# Side-chain recognition between a helical minibinder and a viral tail protein

Target, a tail protein from a viral metagenome (possibly a single domain of it): MRAQITHRMEKVGPETVAILDDVTSGTFTFRKSGWLRAIEWESSNYASAATFTIAIADADGFTLYTSGALAHDSSGYIADVNRIIVDEEHTVTVTTGDPGVGGASINVTLLMER

Starting design, a 67-residue minibinder: SEEQEENNAHAFRKLMRTIKEIGKDFPEKVEAVREEIEGGSPDNMLAVLDIMRNALEELKELKRKEQ

Predicted starting complex, target first:
Amino acid sequence: MRAQITHRMEKVGPETVAILDDVTSGTFTFRKSGWLRAIEWESSNYASAATFTIAIADADGFTLYTSGALAHDSSGYIADVNRIIVDEEHTVTVTTGDPGVGGASINVTLLMER
Amino acid sequence: SEEQEENNAHAFRKLMRTIKEIGKDFPEKVEAVREEIEGGSPDNMLAVLDIMRNALEELKELKRKEQ
């Protein structure tokens, strides 16, 4: 008899990643196991024309997920991420390159299924 | 894709290692997980990984209760 699997959606965040002028990335960490199903994001209107990416690495430094190019001054929802997250510290890295005067503010929410 | 396959293989190795370590005191549960993976014929690697993740969470709870 298979064990019953109980699924519920939980959020990590929203976490605000501030990336200052002359800095190219910012990070936050989390520790919650489950299925990473989706990522919600929201970006300020930063001065640079550069797109940004969101990447997630496990405690071994192995990159589990890297987004495509995401537009600033916008918001979005990345579906079907579908990465297993084990119970250890993970690092989320938001990379804008130099956002320019005033910096950037990127809000990131991870949608986990447990 | 090659990236997804590498992620799956990495996750599988990590989960298997951790299940064996935490499950040393619960051999019947570890055996049940192995049988579910092999005997239940999960359709793909993501289904296998899901079974392993759930098993690991259950093992952690059993170990917590033992404390």

The site combined target strands bearing Trp35, Leu64, Arg83 and Ile84 with loops bearing Phe62, Val86 and the acidic Asp58, Asp60, Asp87 and Glu88. The binder met it mainly with its first helix, including Gln4, Asn7, His10 and Lys14, and its third, including Leu46, Arg53 and Lys60. All structures and binding effects described here were computed, and none was measured. Each variant was made from the running best, initially the starting design, and compared with it.

(1) The first replacement was p.Arg53Phe, in the third helix, where the arginine lay against target Gly34 and Ile84. Within the binder, this change greatly increased predicted affinity, and the variant became the running best. Phe53 rested on target Ser33 and Gly34. The pose shifted, giving binder Asn8 hydrogen bonds to the backbone of target Asn82 and Ile84, while binder Asp50 lost its bond to target Trp35. A flat ring probably suited the exposed backbone around the glycine better than a flexible, charged chain.

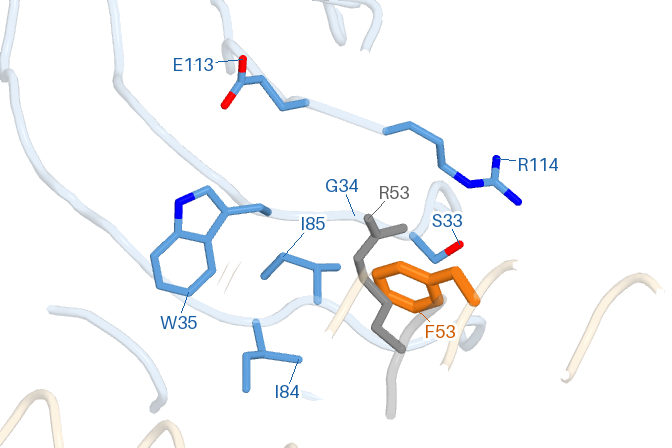
The p.Arg53Phe replacement near target Ser33, Gly34 and Ile84, with the old side chain gray, the new one orange and target residues blue. Throughout, dashed lines are the polar contacts of just the one model drawn; some don't hold up in repeat predictions, and the text doesn't count them.

(2) In p.Ala11Met + p.Glu21Lys, both in the first helix, the alanine had touched target Ile84 and the glutamate had no stable partner. Where these replacements were made, modelled affinity slipped, and neither was kept. Met11 reached target Leu64 as well as Ile84, while Lys21 remained unengaged. The binder moved, gaining a salt bridge from its Arg17 to target Asp60 but losing the bond from its Asn8 to the target Asn82 backbone. The two effects could not be separated.

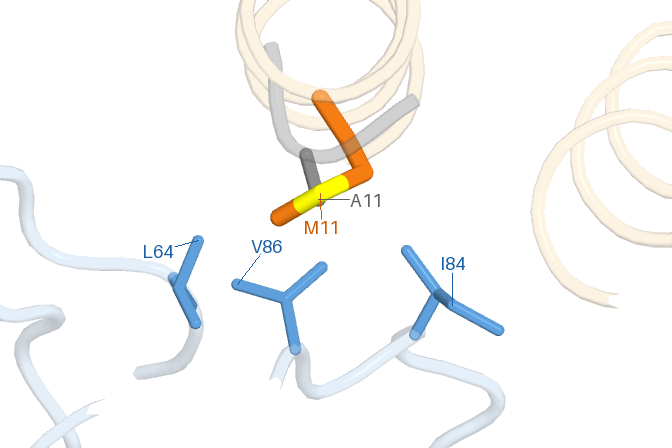
The p.Ala11Met replacement beside target Leu64, Ile84 and Val86.

(3) The binder was altered by p.Leu46Gln, at a third-helix leucine that contacted target His7, Trp35 and Glu113. Its predicted grip was thereby much loosened, and the running best stood. Gln46 retained only Trp35, and neighbouring binder Met45 came away from target Trp35 and Ile84. In this setting, the polar amide apparently weakened a shared patch of nonpolar packing.

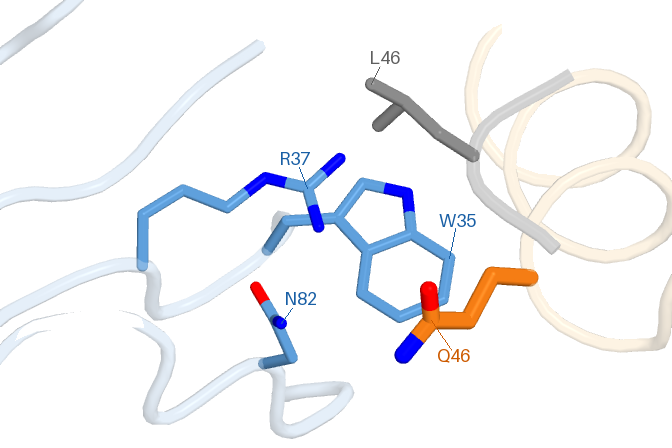
The p.Leu46Gln replacement near target Trp35 and Arg37, with the old binder laid onto the new pose.

(4) The pair p.Gln4Met + p.Ala11Leu replaced a glutamine lying on target Asn82 and Arg83 and the alanine on target Ile84. This change sharply decreased computed affinity and was dropped. Met4 only grazed Arg83, and Leu11 reached nothing beyond Ile84. The pose shifted, and binder Asn8 lost its backbone hydrogen bonds. Either the missing amide at position 4 or the branched bulk at position 11 could have disturbed the helix's seating.

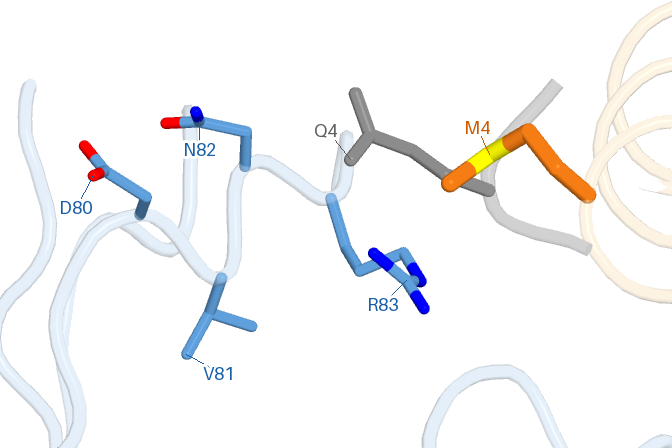
The p.Gln4Met replacement beside target Asn82 and Arg83.

(5) The replacement p.Phe53Met removed the ring covering target Ser33 and Gly34. Predicted affinity fell, so phenylalanine stayed. Met53 touched only Gly34, and binder Met45 lost target Ile84. Nonpolar character alone seemed insufficient, perhaps because a narrow chain covered less of this surface.

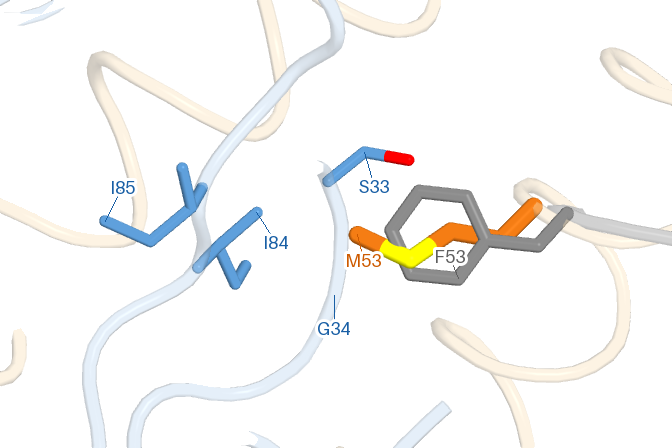
The p.Phe53Met replacement near target Ser33 and Gly34.

(6) The binder was next altered by p.Gln4Met + p.Phe53Tyr, at the residues facing target Asn82 and Arg83, and Ser33 and Gly34, respectively. Its modelled grip was loosened, and the running best was unchanged. Met4 kept Arg83 but not Asn82. Tyr53 kept Ser33 and hydrogen-bonded to the target Ile85 backbone, but left Gly34. The new bond evidently did not offset the losses, although neither replacement could be blamed alone.

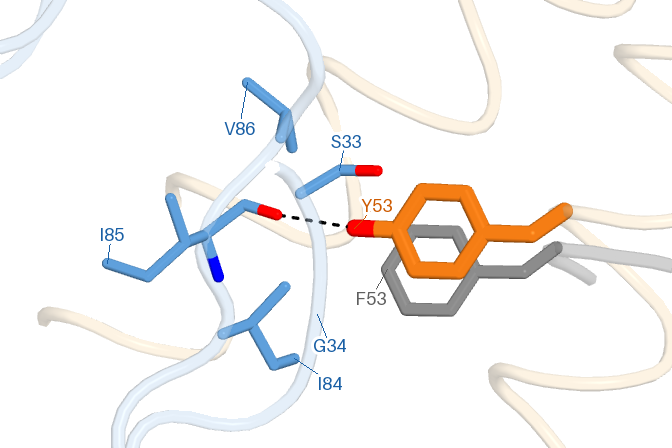
The p.Phe53Tyr replacement near target Ser33, Gly34 and Ile85.

(7) In p.Lys14Gln, the first-helix lysine being replaced had formed salt bridges with target Asp58, Asp60 and Glu88 and leaned on Val86. This change greatly decreased predicted affinity and was not retained. The complex could no longer be placed reliably. A neutral amide can donate hydrogen bonds but cannot balance clustered carboxylates, which suggested that the charge itself mattered.

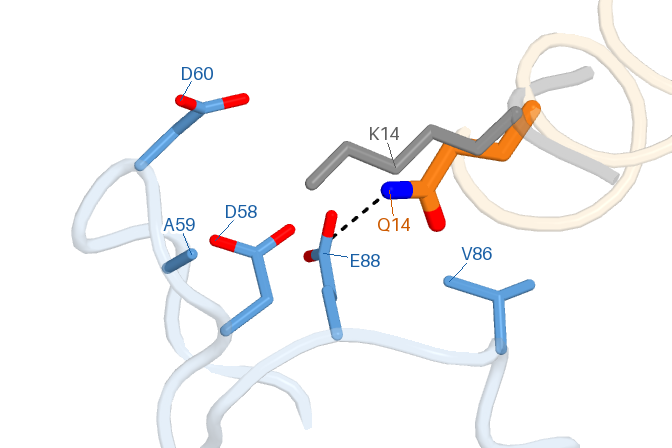
The p.Lys14Gln replacement beside target Asp58, Asp60 and Glu88.

(8) The third-helix pair p.Met45His + p.Asp50Ser replaced a methionine on target Trp35 and Ile84 and an aspartate without a lasting contact. Where it was made, computed affinity declined, and the variant was set aside. His45 found no regular partner, Ser50 touched target Ile5, and binder Leu46 lost target Glu113. Lost nonpolar packing was a plausible cause, though the serine may have contributed.

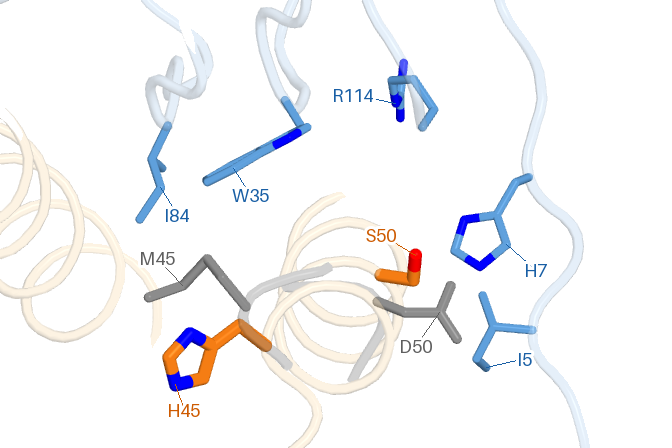
The replacements p.Met45His + p.Asp50Ser near target Ile5, Trp35 and Ile84.

(9) The binder was altered by p.Phe53Trp + p.Lys60Leu, exchanging the ring on target Ser33 and Gly34 and the lysine paired with target Asp87. Its predicted grip was thereby greatly loosened, and both replacements were discarded. No dependable binding arrangement emerged. The indole may have been too large, the salt bridge may have been needed, or both.

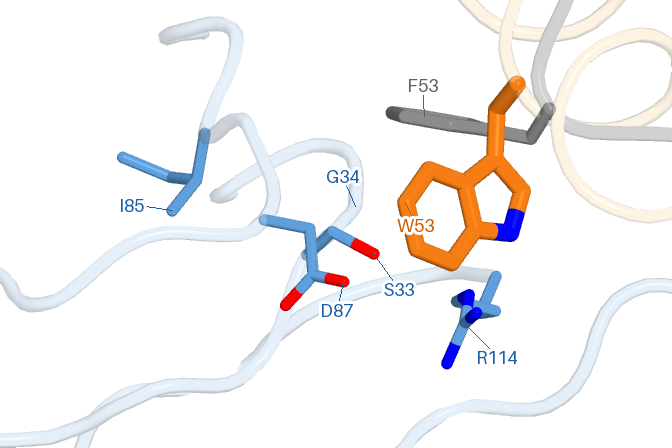
The p.Phe53Trp replacement near target Ser33, Gly34 and Asp87, with the variant laid onto the earlier design's pose.

(10) The replacement p.Lys14Glu reversed the charge facing target Asp58, Asp60 and Glu88. Within the binder, this change severely decreased modelled affinity, and lysine remained. Again the binder's position was uncertain. Repulsion was likely, but the similar result with glutamine suggested that losing the positive charge was damaging enough.

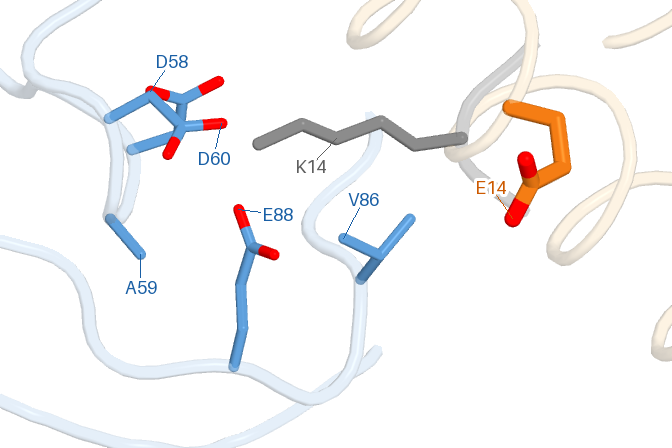
The p.Lys14Glu replacement beside target Asp58, Asp60 and Glu88.

(11) In p.Phe53Leu, a branched aliphatic chain replaced the ring over target Ser33 and Gly34. Predicted affinity slipped, leaving the running best in place. Leu53 scarcely reached either residue. As with methionine, the smaller side chain appeared unable to match the ring's coverage.

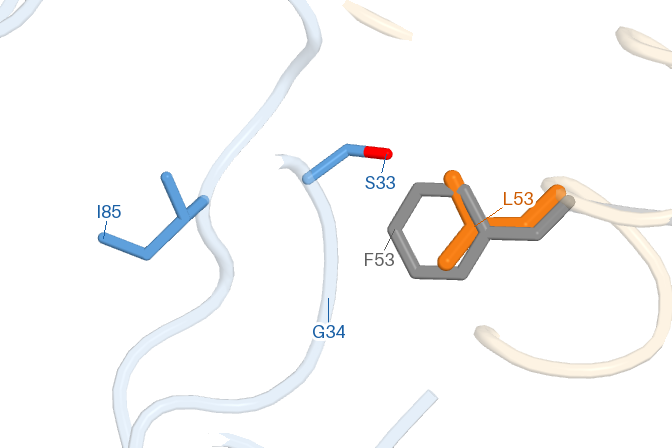
The p.Phe53Leu replacement near target Ser33 and Gly34.

(12) The binder was altered by p.Leu46Phe + p.Asp50Glu, enlarging the leucine on target His7, Trp35 and Glu113 and the unengaged aspartate a turn away. Its computed grip was much weakened, and the pair was dropped. Phe46 kept the leucine's partners and Glu50 reached target Ile5 and Arg114, but binder Met45 lost target Ile84. Crowding was possible, although these contacts did little to explain so large a decline.

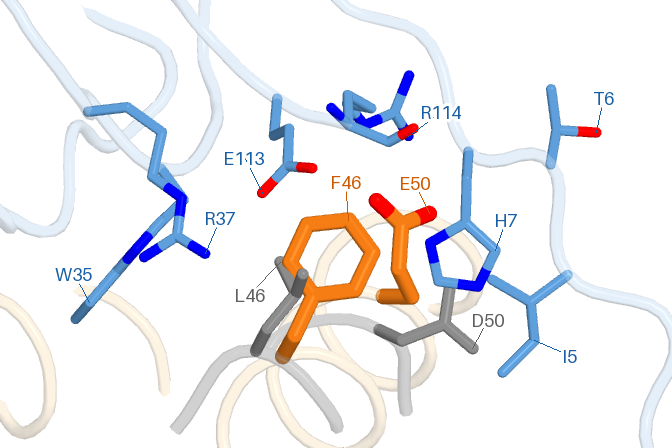
The replacements p.Leu46Phe + p.Asp50Glu among target Ile5, His7, Trp35, Glu113 and Arg114.

(13) The first-helix pair p.Glu6Lys + p.Asn7Ser replaced a glutamate with no regular contact and an asparagine that lay on target Phe62 and Leu64 and hydrogen-bonded to the Leu64 backbone. This change increased predicted affinity, giving a new running best. Lys6 lay against Phe62, while Ser7 preserved both the packing and the bond at Leu64. Binder Glu3 now touched target Tyr65, bonded to the Thr66 backbone and formed a salt bridge with Arg83. The smaller serine may have let the helix end settle closer, but the credit belonged to the pair.

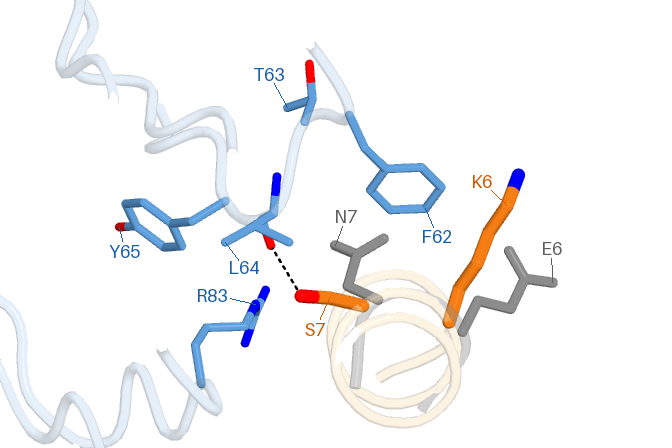
The replacements p.Glu6Lys + p.Asn7Ser beside target Phe62, Leu64, Tyr65 and Arg83.

(14) The replacement p.Ala11Met was then made alone, at the alanine touching target Ile84. Modelled affinity climbed, and the methionine was carried forward. It extended across target Asp58, Leu64, Ile84, Ile85 and Val86, probably filling a largely nonpolar space that alanine left open. The contrast with variant 2 could have reflected the absence of Lys21, the new residues at binder positions 6 and 7, or both.

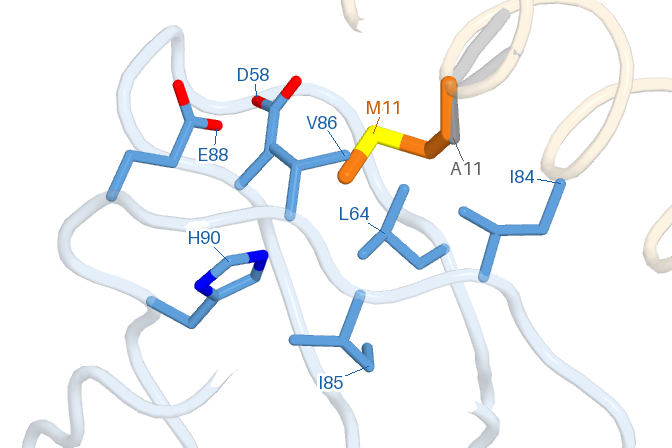
The p.Ala11Met replacement among target Asp58, Leu64, Ile84, Ile85 and Val86.

(15) The binder was altered by p.Asn8Tyr + p.Asp50Glu. The asparagine had hydrogen-bonded to the backbone of target Asn82 and Ile84, and the aspartate by now bonded to target His7. The predicted grip was greatly loosened, and neither replacement was kept. Tyr8 lay on target Arg83 and Glu50 on target Trp35, without those bonds. The pose shifted, and binder Glu3, Gln4 and Met11 each lost some packing. The bulky tyrosine may have displaced the first helix, but Glu50, also present in variant 12, remained suspect.

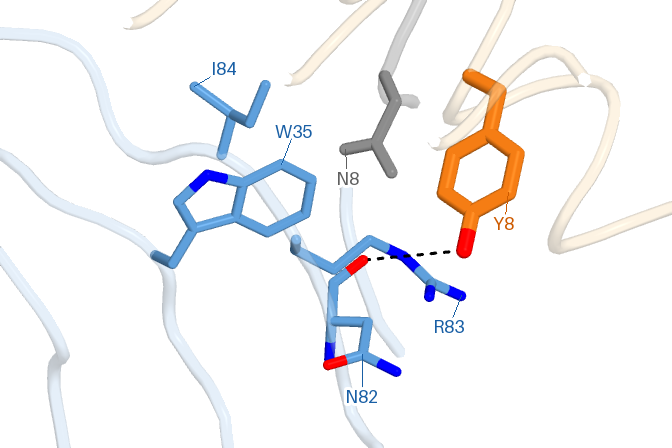
The p.Asn8Tyr replacement near target Asn82, Arg83 and Ile84.

(16) The pair p.Gly40Tyr + p.Leu46Gln replaced a loop glycine with no stable target contact and the leucine on target His7, Trp35 and Glu113. Within the binder, this change increased computed affinity, and the variant became the running best. Tyr40 made no lasting contact, and Gln46 again touched only Trp35. Binder Asp50 regained its hydrogen bond to target Trp35, and binder Gln4 bonded to the target Asn82 backbone as binder Asn8 let go. Since p.Leu46Gln alone had been costly in variant 3, its effect probably depended on the loop replacement or the revised first helix. The contacts did not settle which.

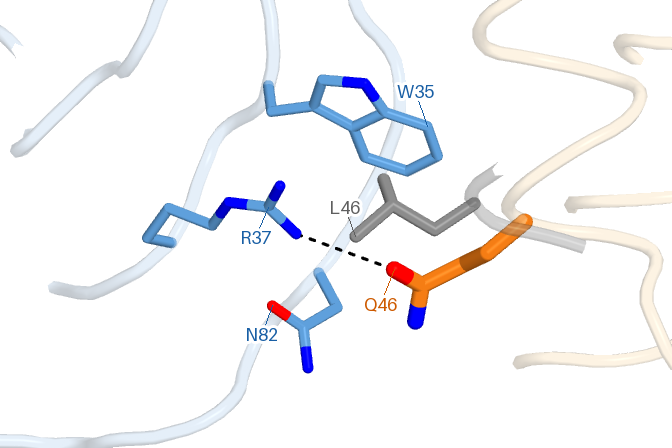
The p.Leu46Gln replacement near target Trp35 and Asn82, with the old binder laid onto the new pose.

Variant 16 was the best overall, with a confidently modelled interface and far stronger predicted binding than the starting design. It carried p.Glu6Lys + p.Asn7Ser + p.Ala11Met + p.Gly40Tyr + p.Leu46Gln + p.Arg53Phe.

Final sequence: SEEQEKSNAHMFRKLMRTIKEIGKDFPEKVEAVREEIEGYSPDNMQAVLDIMFNALEELKELKRKEQ

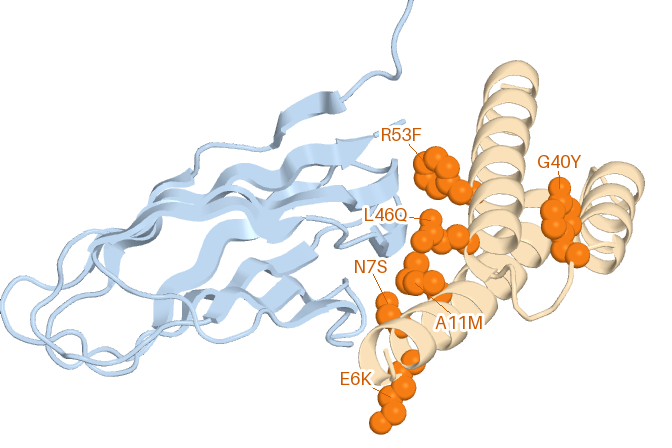
The whole final complex, with the target pale blue, the binder pale orange and side chains differing from the start shown as orange spheres.

For this target, the predictions most clearly favored lysine at binder position 14 against target Asp58, Asp60 and Glu88, and phenylalanine at position 53 over target Ser33 and Gly34. With Lys6 and Ser7 present, they also favored methionine at position 11, reaching target Leu64, Ile84 and Val86. Polar residues supported the final interface, with binder Glu3 and Gln4 near target Thr66, Asn82 and Arg83, binder Asp50 at target Trp35, and binder Lys60 at target Asp87. Position 46 lay on target Trp35 as either leucine or glutamine, and the preference appeared to depend on the rest of the binder.

The predictions argued against a neutral or acidic residue at position 14, and against arginine, methionine or leucine at position 53. Met4, Tyr8, Leu11, His45, Phe46, Ser50, Glu50, Tyr53, Trp53 and Leu60 in the binder also warranted caution, although each had been tested only alongside another replacement.